Reading a nanobody interface on a head decoration protein

The surface the binder covers is a patchwork of loops, strands and a little helix on a bacterial head decoration protein, with greasy, polar and charged side chains close together. The binder is a nanobody of 117 residues, with three binding loops called CDR1, CDR2 and CDR3. Both chains are numbered sequentially, without an antibody numbering scheme.

The target sequence is: MVKIINLTPHPVIVLRDDPTGSIVGVTGVGSVVEKGKFALVATIAPAGPVARAAQLDKPAGEVGINGYPVPLIMSSYGEPNDLPAPKDGTLYVVSILTAQAAKAAGRITSDLLVTSDPVRDAAGKIVGCRKFAIV

The starting nanobody is: QVQLVESGGGLVQAGGSLRLSCAASGISFSNYDLAWYRQDPGKQRALVARILIDDRTFYDDSVKGRFTISRDNAKNTVHLQMNSLKPEDTAVYYCNADSWRLGAEYWGQGTQVTVSS

The two are predicted to dock like this:
């Protein structure tokens, strides 16, 4: 049995399309949205310290634009804080930023789930997701 | 450090207008859904208006047609234009930035709006 640990600050609500479901919402982006009905698959509560990527900015010189020196920074993300090592039978839900930072730091990321395909309510608030992505 | 700072609140007579502004440092609003919430004494914060990262807008029914939310990503600000104000609009108004993608949510300190009869 696979264990899923939510290392984000928000409850992760997993939904499926279900024409008999009690949850009403919209999917899609911009001007292309679809109303639908959904059923709850799972609610995965936050389970400890949030795994976060630290942003690292270093000075990187300047670029001249119309005679003015515009400063440059080299922006990167350091190794994520509070991200456990991979463990057999365990998956971790993290933000896309944390997953990408872990990959850049050389950690295997097949155990890191990122919520995908959000469902929003009539007030525009995200009420769940239909998928997970792996980076 | 991330900081959201509201301004533009104050005392106004019924029928008047106010424009609330919220400026951010430490984040880029272009990556966030932005909202204004209000709080009455002893109550939970309630949504007034939201503008999504893709510029779709949502309003509480009590303010539709009177309030307009807008964002200016270049200036890193979000605004609430409040027209035809009523005494019932009296509350502390809070700026909110929320990013599902970044896993982050921030709040301002609030600004008082008081509408006199």
């Amino acid at each position: 049995m696979v264990k899923i640990i939510n290392l984000t600050p928000h409850p992760v609500i997993v939904l499926r399309d279900d024409p008999t479901g009690s949850i009403v919402g919209v999917t899609g982006v911009g001007s292309v949205v679809e109303k639908g009905k959904f059923a709850l698959v799972a609610t995965i509560a936050p389970a400890g310290p949030v795994a976060r990527a630290a942003q690292l900015d270093k000075p990187a010189g300047e670029v001249g634009i119309n005679g003015y020196p515009v400063p440059l920074i080299m922006s990167s993300y350091g190794e994520p804080n509070d991200l456990p090592a991979p463990k057999d039978g365990t998956l971790y839900v993290v933000s896309i930023l944390t997953a990408q930072a872990a990959k850049a730091a050389g950690r295997i990321t097949s155990d890191l789930l990122v919520t995908s395909d959000p469902v929003r309510d009539a007030a525009g608030k995200i009420v769940g997701c239909r998928k997970f992505a792996i980076v | 450090q991330v900081q959201l700072v509201e301004s533009g609140g104050g005392l106004v007579q019924a029928g008047g207008s106010l424009r609330l502004s919220c400026a951010a440092s430490g984040i880029s609003f272009s990556n966030y859904d932005l909202a204004w919430y209000r709080q009455d004494p002893g109550k939970q914060r309630a949504l007034v208006a939201r503008i999504l990262i893709d510029d779709r807008t949502f309003y509480d029914d009590s303010v539709k047609g009177r309030f307009t939310i807008s964002r200016d990503n270049a200036k890193n600000t979000v605004h609430l234009q409040m027209n035809s104000l009523k005494p019932e609009d009296t509350a502390v108004y809070y700026c909110n930035a929320d990013s599902w993608r970044l896993g982050a949510e921030y709040w301002g300190q609030g600004t008082q709006v008081t509408v006199s009869s």

Every structure here, and every gain, loss or tie, is a computed estimate rather than a measurement. Each trial changes the working design, the best one so far, and is compared with it. We begin with a nanobody that the prediction cannot place on the target with confidence.

What happens with F58I in CDR2 and L102P in CDR3? The pair ranks worse. An aromatic ring gives way to a branched side chain, and proline restricts the loop backbone. Neither version has a reliable placement, so contacts cannot explain the drop.

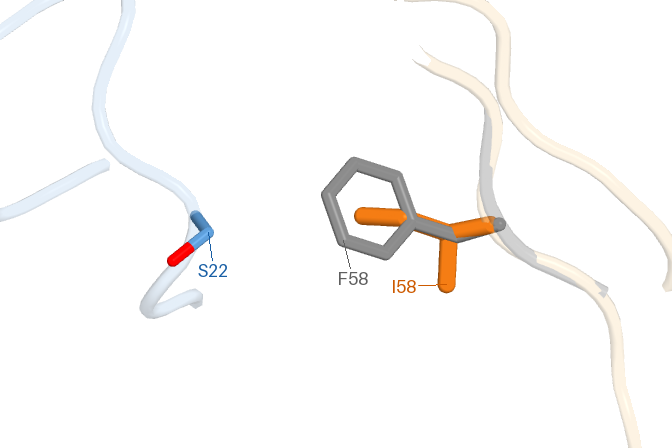
F58I near target Ser22, with the old binder laid onto the new pose, the old side chain gray, the new one orange and target residues blue. Each close-up shows one of several predicted models, with close polar atoms joined by dashes; the description keeps to bonds found in a majority of the models.

How about D54Q in CDR2 with W100T in CDR3? This comes out behind in the prediction. The binder gives up a negative charge and a large ring, and its position on the target remains uncertain.

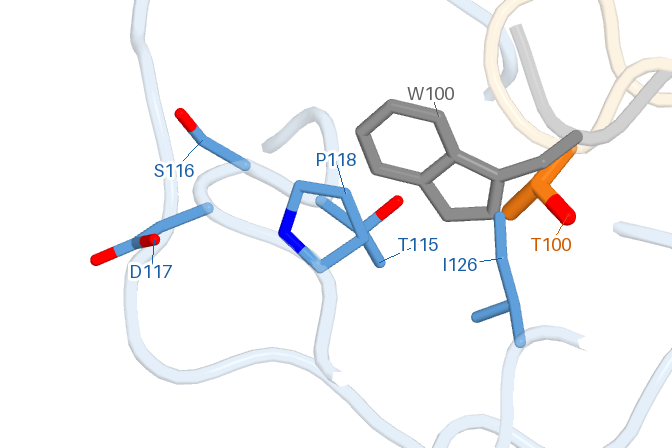
W100T with target Thr115, Ser116, Asp117, Pro118 and Ile126.

Suppose we combine F58L in CDR2 with D98S in CDR3? These changes are expected to hurt. Again a ring and an acid go together, and again there is no trustworthy complex in which to seek a cause.

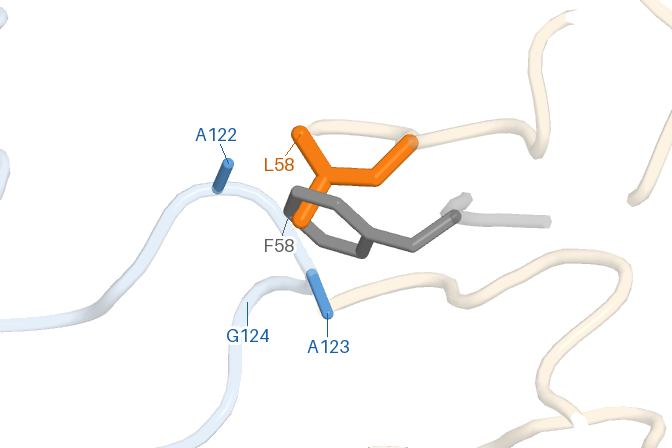
F58L with target Ala122, Ala123 and Gly124.

And R56W in CDR2, along with W100L, R101A and E105Q in CDR3? The variant ranks worse. Three charges vanish and a tryptophan effectively moves between loops, without settling the binder anywhere. The starting sequence remains the working design.

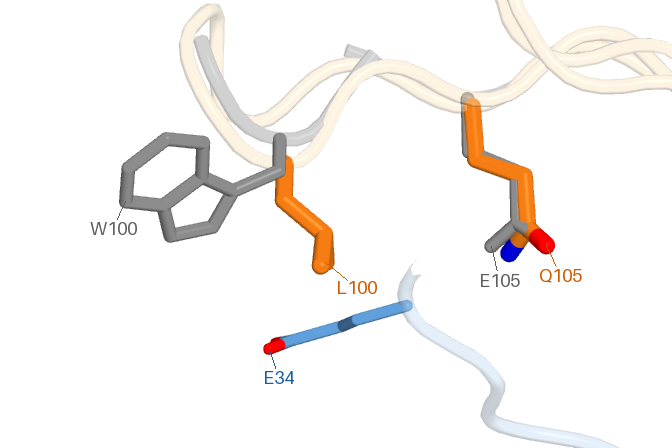
W100L and E105Q with target Glu34, the old binder laid onto the new pose.

What do I27V in CDR1 and G103T in CDR3 do? They come out ahead, and both are kept. The binder now has a credible placement. Its Thr103 rests against target Thr8 and Ser95, and its backbone hydrogen-bonds to target His10, while Val27 makes no lasting contact. Threonine offers more surface and less backbone freedom than glycine, which may help seat the loop, though the two changes are not tested apart.

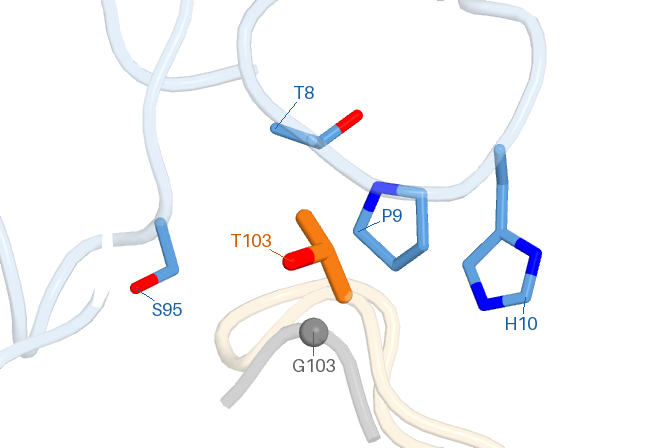
G103T with target Thr8, Pro9, His10 and Ser95.

Next door in CDR3, what does A104D do alone? It ranks better and joins the working design. The alanine only grazes target His10, and the aspartate has no consistent partner in this model, so the contacts leave the gain unexplained.

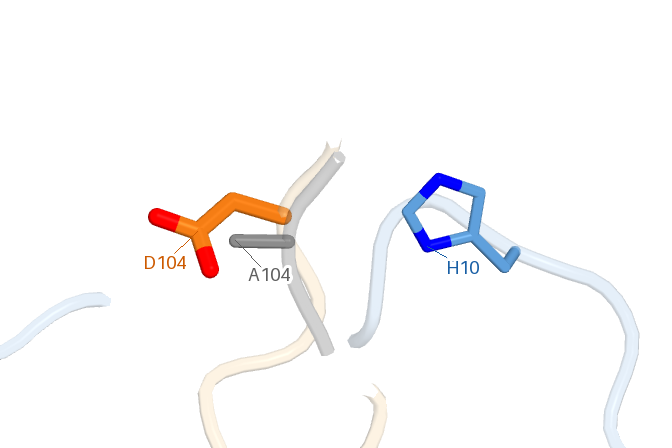
A104D with target His10.

What if L52V in CDR2 arrives with D98E, S99I and L102G in CDR3? The prediction puts this far ahead, and all four are carried forward. Binder Val52 still leans on target Arg120, though it loses the leucine's contact with Gly124. Glu98 preserves the salt bridge that aspartate made with target Lys125. Where Ser99 had no steady partner, Ile99 lies against Ile96 and Leu97 of the target's helix, a natural match of hydrophobic side chains. Leu102 only brushed target Ser95, whereas Gly102 hydrogen-bonds through its backbone to target Thr115.

The neighbors shift too. Binder Tyr32 gains target Leu97, and binder Arg101 gains Ile96 and Val114, while Phe58 leaves target Ala122 and Trp100 leaves Thr115 and Ile126. Perhaps the flexible glycine lets CDR3 settle as the isoleucine covers the helix, but the credit belongs to the group.

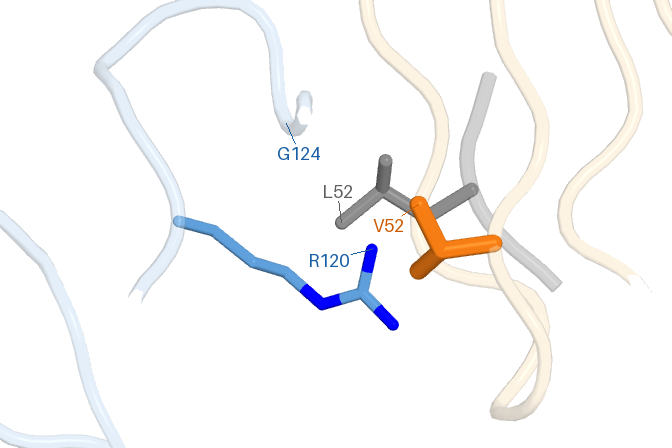
L52V with target Arg120 and Gly124.

Now, how do R50I, D54Y and R56T in CDR2 fare with I99Y in CDR3? They rank far worse, and the binder can no longer be placed reliably. In the working design, binder Arg50, Asp54 and Arg56 hydrogen-bond to the target backbone at Ala123, Gly30 and Gly28, respectively. All three side chains change at once, and a bulkier ring replaces the isoleucine on the helix, so there are several possible causes.

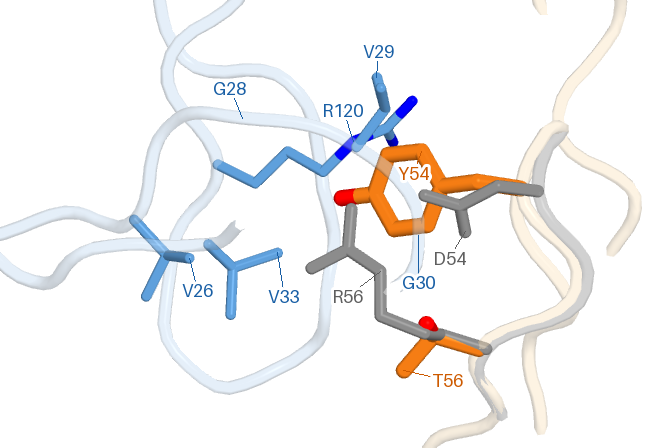
D54Y and R56T with target Gly28, Val29, Gly30 and Arg120, the variant laid onto the earlier design's pose.

What about V27I and S28V in CDR1, R50I in CDR2 and T103Q in CDR3? The set falls far behind, with no dependable placement. The two CDR1 residues only skim the target around Tyr77. More is at stake at binder Arg50, and at Thr103, which in the working design hydrogen-bonds to target Thr8 and the backbone of His10. Glutamine is polar too, but its extra length may not suit those close partners.

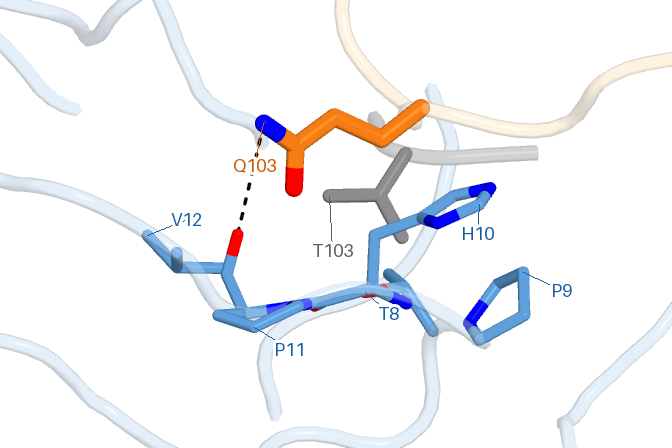
T103Q with target Thr8, Pro9, His10, Pro11 and Val12.

Take N31F in CDR1 and D104M in CDR3: which way does it go? This is expected to hurt badly, although the binder stays docked. Asn31 lightly touches the target's helix, and the phenylalanine finds no stable contact. In the working design, binder Asp104 now sits against target Pro9 and forms a salt bridge with target Arg52. Methionine touches both, plus target Val50, but cannot pair charges.

Binder Glu105 picks up target His10 and Lys125, while Arg101 loses its hydrogen bond to target Thr115 and Thr103 its packing against Thr8. The missing salt bridge is a plausible cause, though not an isolated one.

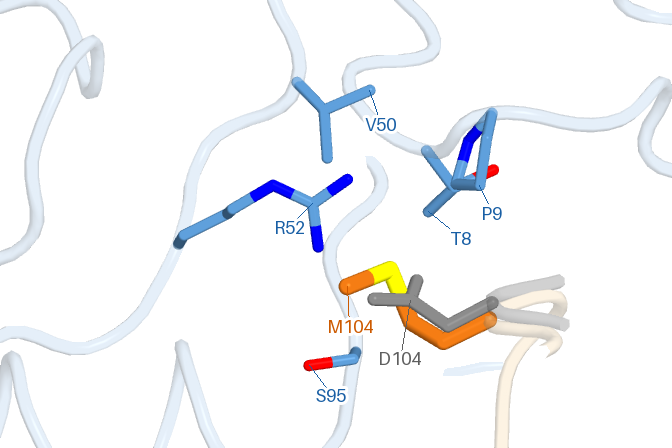
D104M with target Thr8, Pro9, Val50, Arg52 and Ser95.

What does R50I do by itself? It ranks far worse, and the placement becomes uncertain. Binder Arg50 lies along target Gly124 and Lys125 and hydrogen-bonds to the backbone of Ala123. Isoleucine has neither that reach nor a side-chain donor. This change alone could account for the drops in both earlier sets containing it, so those say little about its companions.

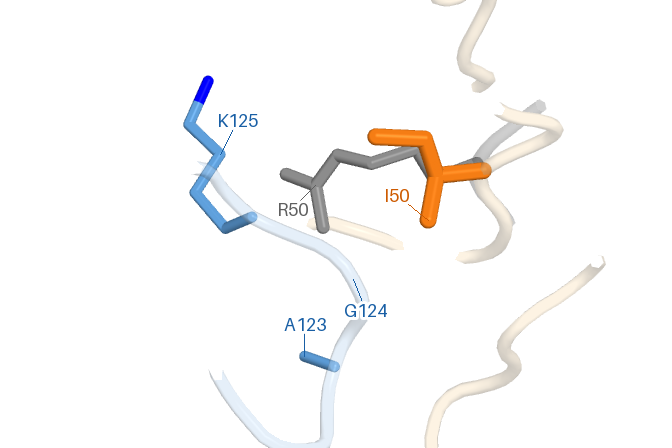
R50I with target Ala123, Gly124 and Lys125.

Where do we land with D33E in CDR1, D54S in CDR2, and R101N and Y106R in CDR3? Far behind, and without a convincing complex. Each original residue has a job. Binder Asp33 pairs with target Arg120, and Asp54 meets target Val29 and Gly30. Arg101 lies over target Ile96 and Val114 and hydrogen-bonds to the Thr115 backbone, a span asparagine may be too short for. Tyr106 hydrogen-bonds to target Arg52, where an arginine would bring like charges together. We cannot apportion the loss.

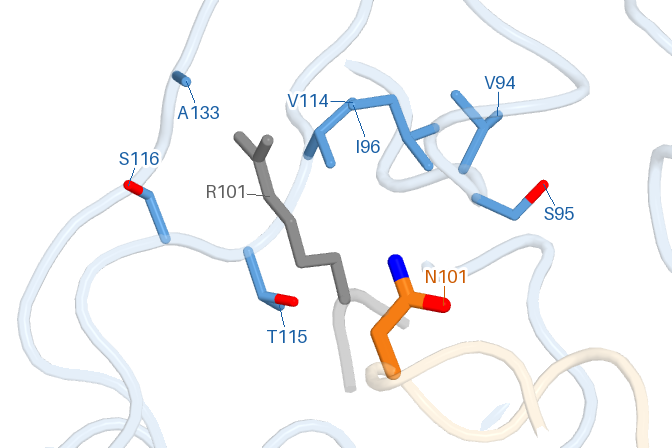
R101N with target Ser95, Ile96, Val114, Thr115 and Ala133.

How does R50Y fare alone? It also ranks far worse, with no secure placement. Tyrosine is large and can donate a hydrogen bond, so size and a donor are apparently not enough. The target's loop from Ala123 to Lys125 may need arginine's flexible reach and charged tip.

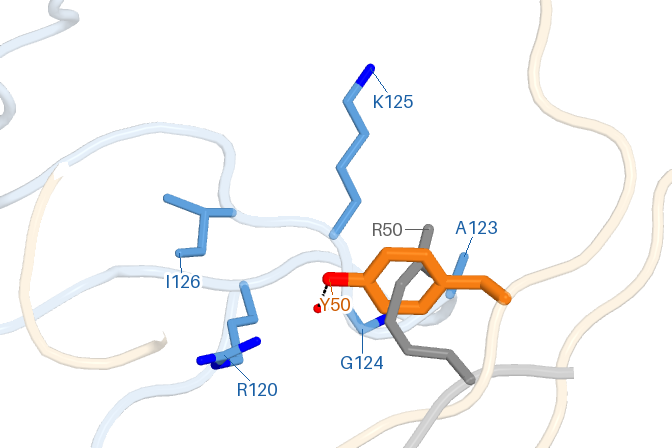
R50Y with target Arg120, Ala123, Gly124, Lys125 and Ile126.

What follows from Y32G in CDR1 and D54G in CDR2? The design comes out far behind, though still docked. Neither glycine holds a contact, so the binder loses the tyrosine's packing on target Leu97 and the aspartate's hold on Val29 and Gly30. Binder Ile99 also leaves the helix, suggesting a wider shift. There are gains: binder Arg56 moves away from the like charge of target Arg120 and meets Val33, Thr103 adds a backbone hydrogen bond to His10, and Glu105 pairs with Lys125. They evidently do not compensate.

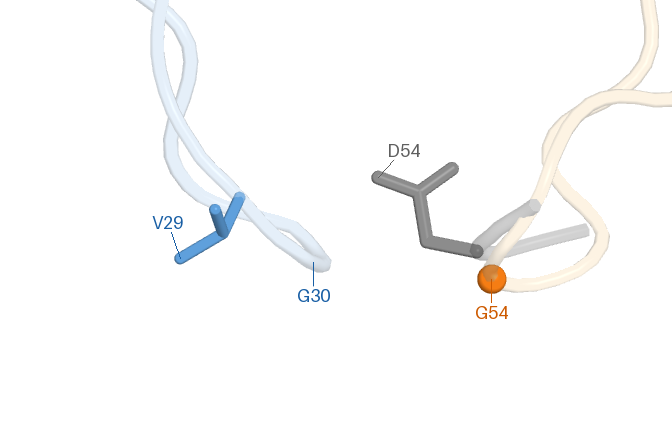
D54G with target Val29 and Gly30.

Consider S28E and N31L in CDR1, R50E in CDR2 and T103S in CDR3: what would you expect? The prediction is far worse, and the docking is unreliable. The CDR1 positions have only glancing contacts to lose, and serine keeps threonine's hydroxyl. Glutamate, however, cannot donate the hydrogen bond that binder Arg50 gives to the target backbone, making it the leading suspect.

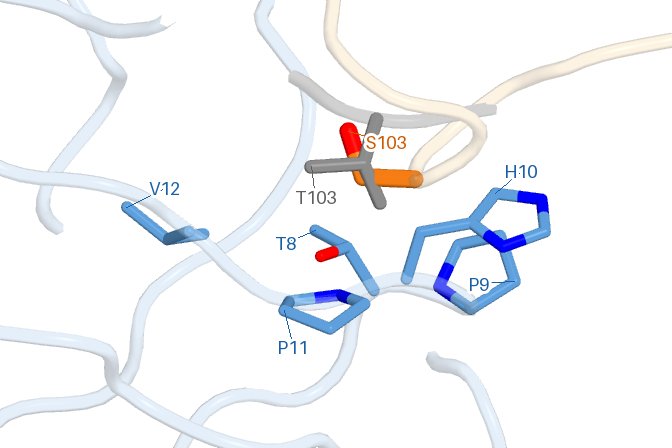
T103S with target Thr8, Pro9, His10, Pro11 and Val12, the variant laid onto the earlier design's pose.

What about T103P alone in CDR3? It is expected to hurt greatly. Proline still nestles against target Thr8 and His10, and its backbone hydrogen-bonds to His10, but the threonine's bonds to Thr8 and the His10 backbone are gone. Binder Tyr32 loses target Leu97 and Tyr106 loses its bond to target Arg52, while Arg56 gains Val33. Filling this space seems insufficient, and both the missing hydroxyl and the constrained backbone may matter.

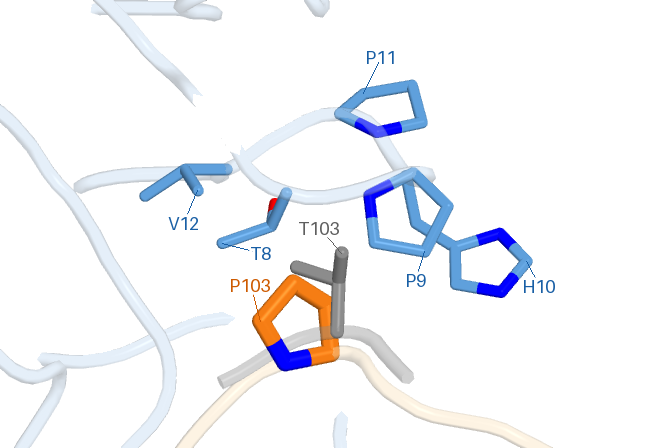
T103P with target Thr8, Pro9, His10, Pro11 and Val12.

How do R56Q in CDR2 and W100L in CDR3 compare with the working design? They rank far worse, leaving the binder's position in doubt. Glutamine removes a positive charge near target Arg120, but it may not reach the Gly28 backbone as binder Arg56 does. Leucine offers target Pro118 less surface than tryptophan's flat ring. Either could be responsible.

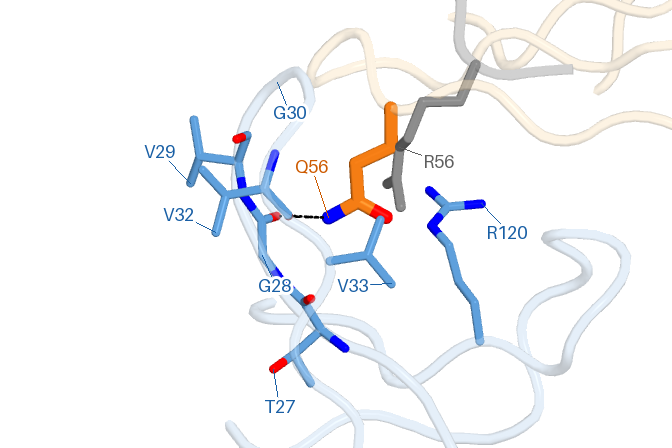
R56Q with target Gly28, Val29, Gly30, Val33 and Arg120.

And R50T with D54F, both in CDR2? This pair comes out far behind, with no reliable placement. Threonine is probably too short to reach the backbone of target Ala123, and phenylalanine's side chain cannot hydrogen-bond to that of Gly30.

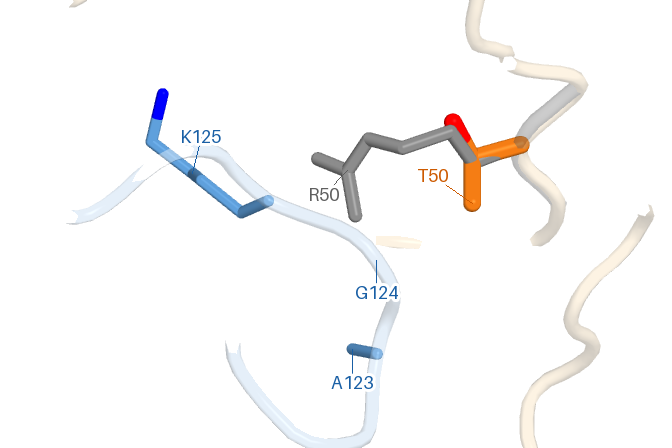
R50T with target Ala123, Gly124 and Lys125, the variant laid onto the earlier design's pose.

The best design overall carries I27V, L52V, D98E, S99I, L102G, G103T and A104D. It ranks far better than the start and has a confidently predicted interface.

Its sequence is: QVQLVESGGGLVQAGGSLRLSCAASGVSFSNYDLAWYRQDPGKQRALVARIVIDDRTFYDDSVKGRFTISRDNAKNTVHLQMNSLKPEDTAVYYCNAEIWRGTDEYWGQGTQVTVSS

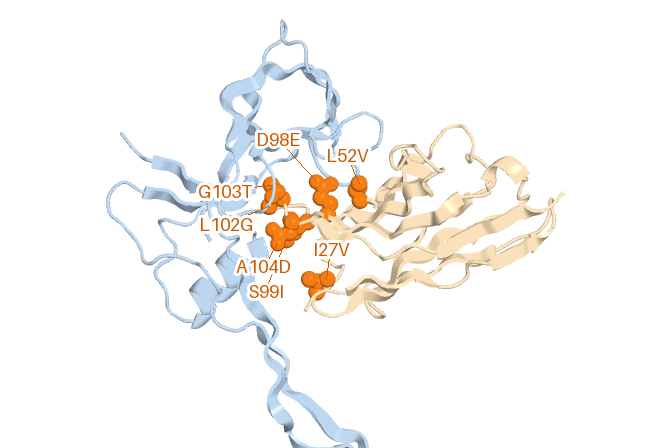
The whole final complex, with the target pale blue, the binder pale orange and the side chains that differ from the start as orange spheres.

So what does this target want? The predictions most clearly favor arginine at binder position 50, reaching the backbone of target Ala123, and threonine at 103, hydrogen-bonding beside target Thr8 and His10. Single changes support both.

The rest is inferred mostly from contacts and grouped changes. The predictions favor hydrophobic cover for target Ile96 and Leu97 from binder Ile99, Tyr32 and the long side chain of Arg101, followed by a glycine at 102. They favor acids at binder positions 33, 98 and 104, facing target Arg120, Lys125 and Arg52, respectively. Binder Asp54 and Arg56 hold the target backbone at Gly30 and Gly28, while Val52, Phe58, Trp100 and Tyr106 complete the interface. They disfavor replacing binder Arg50, putting proline at 103, stripping positions 32 and 54 to glycine together, and trading well-placed polar partners for greasy bulk.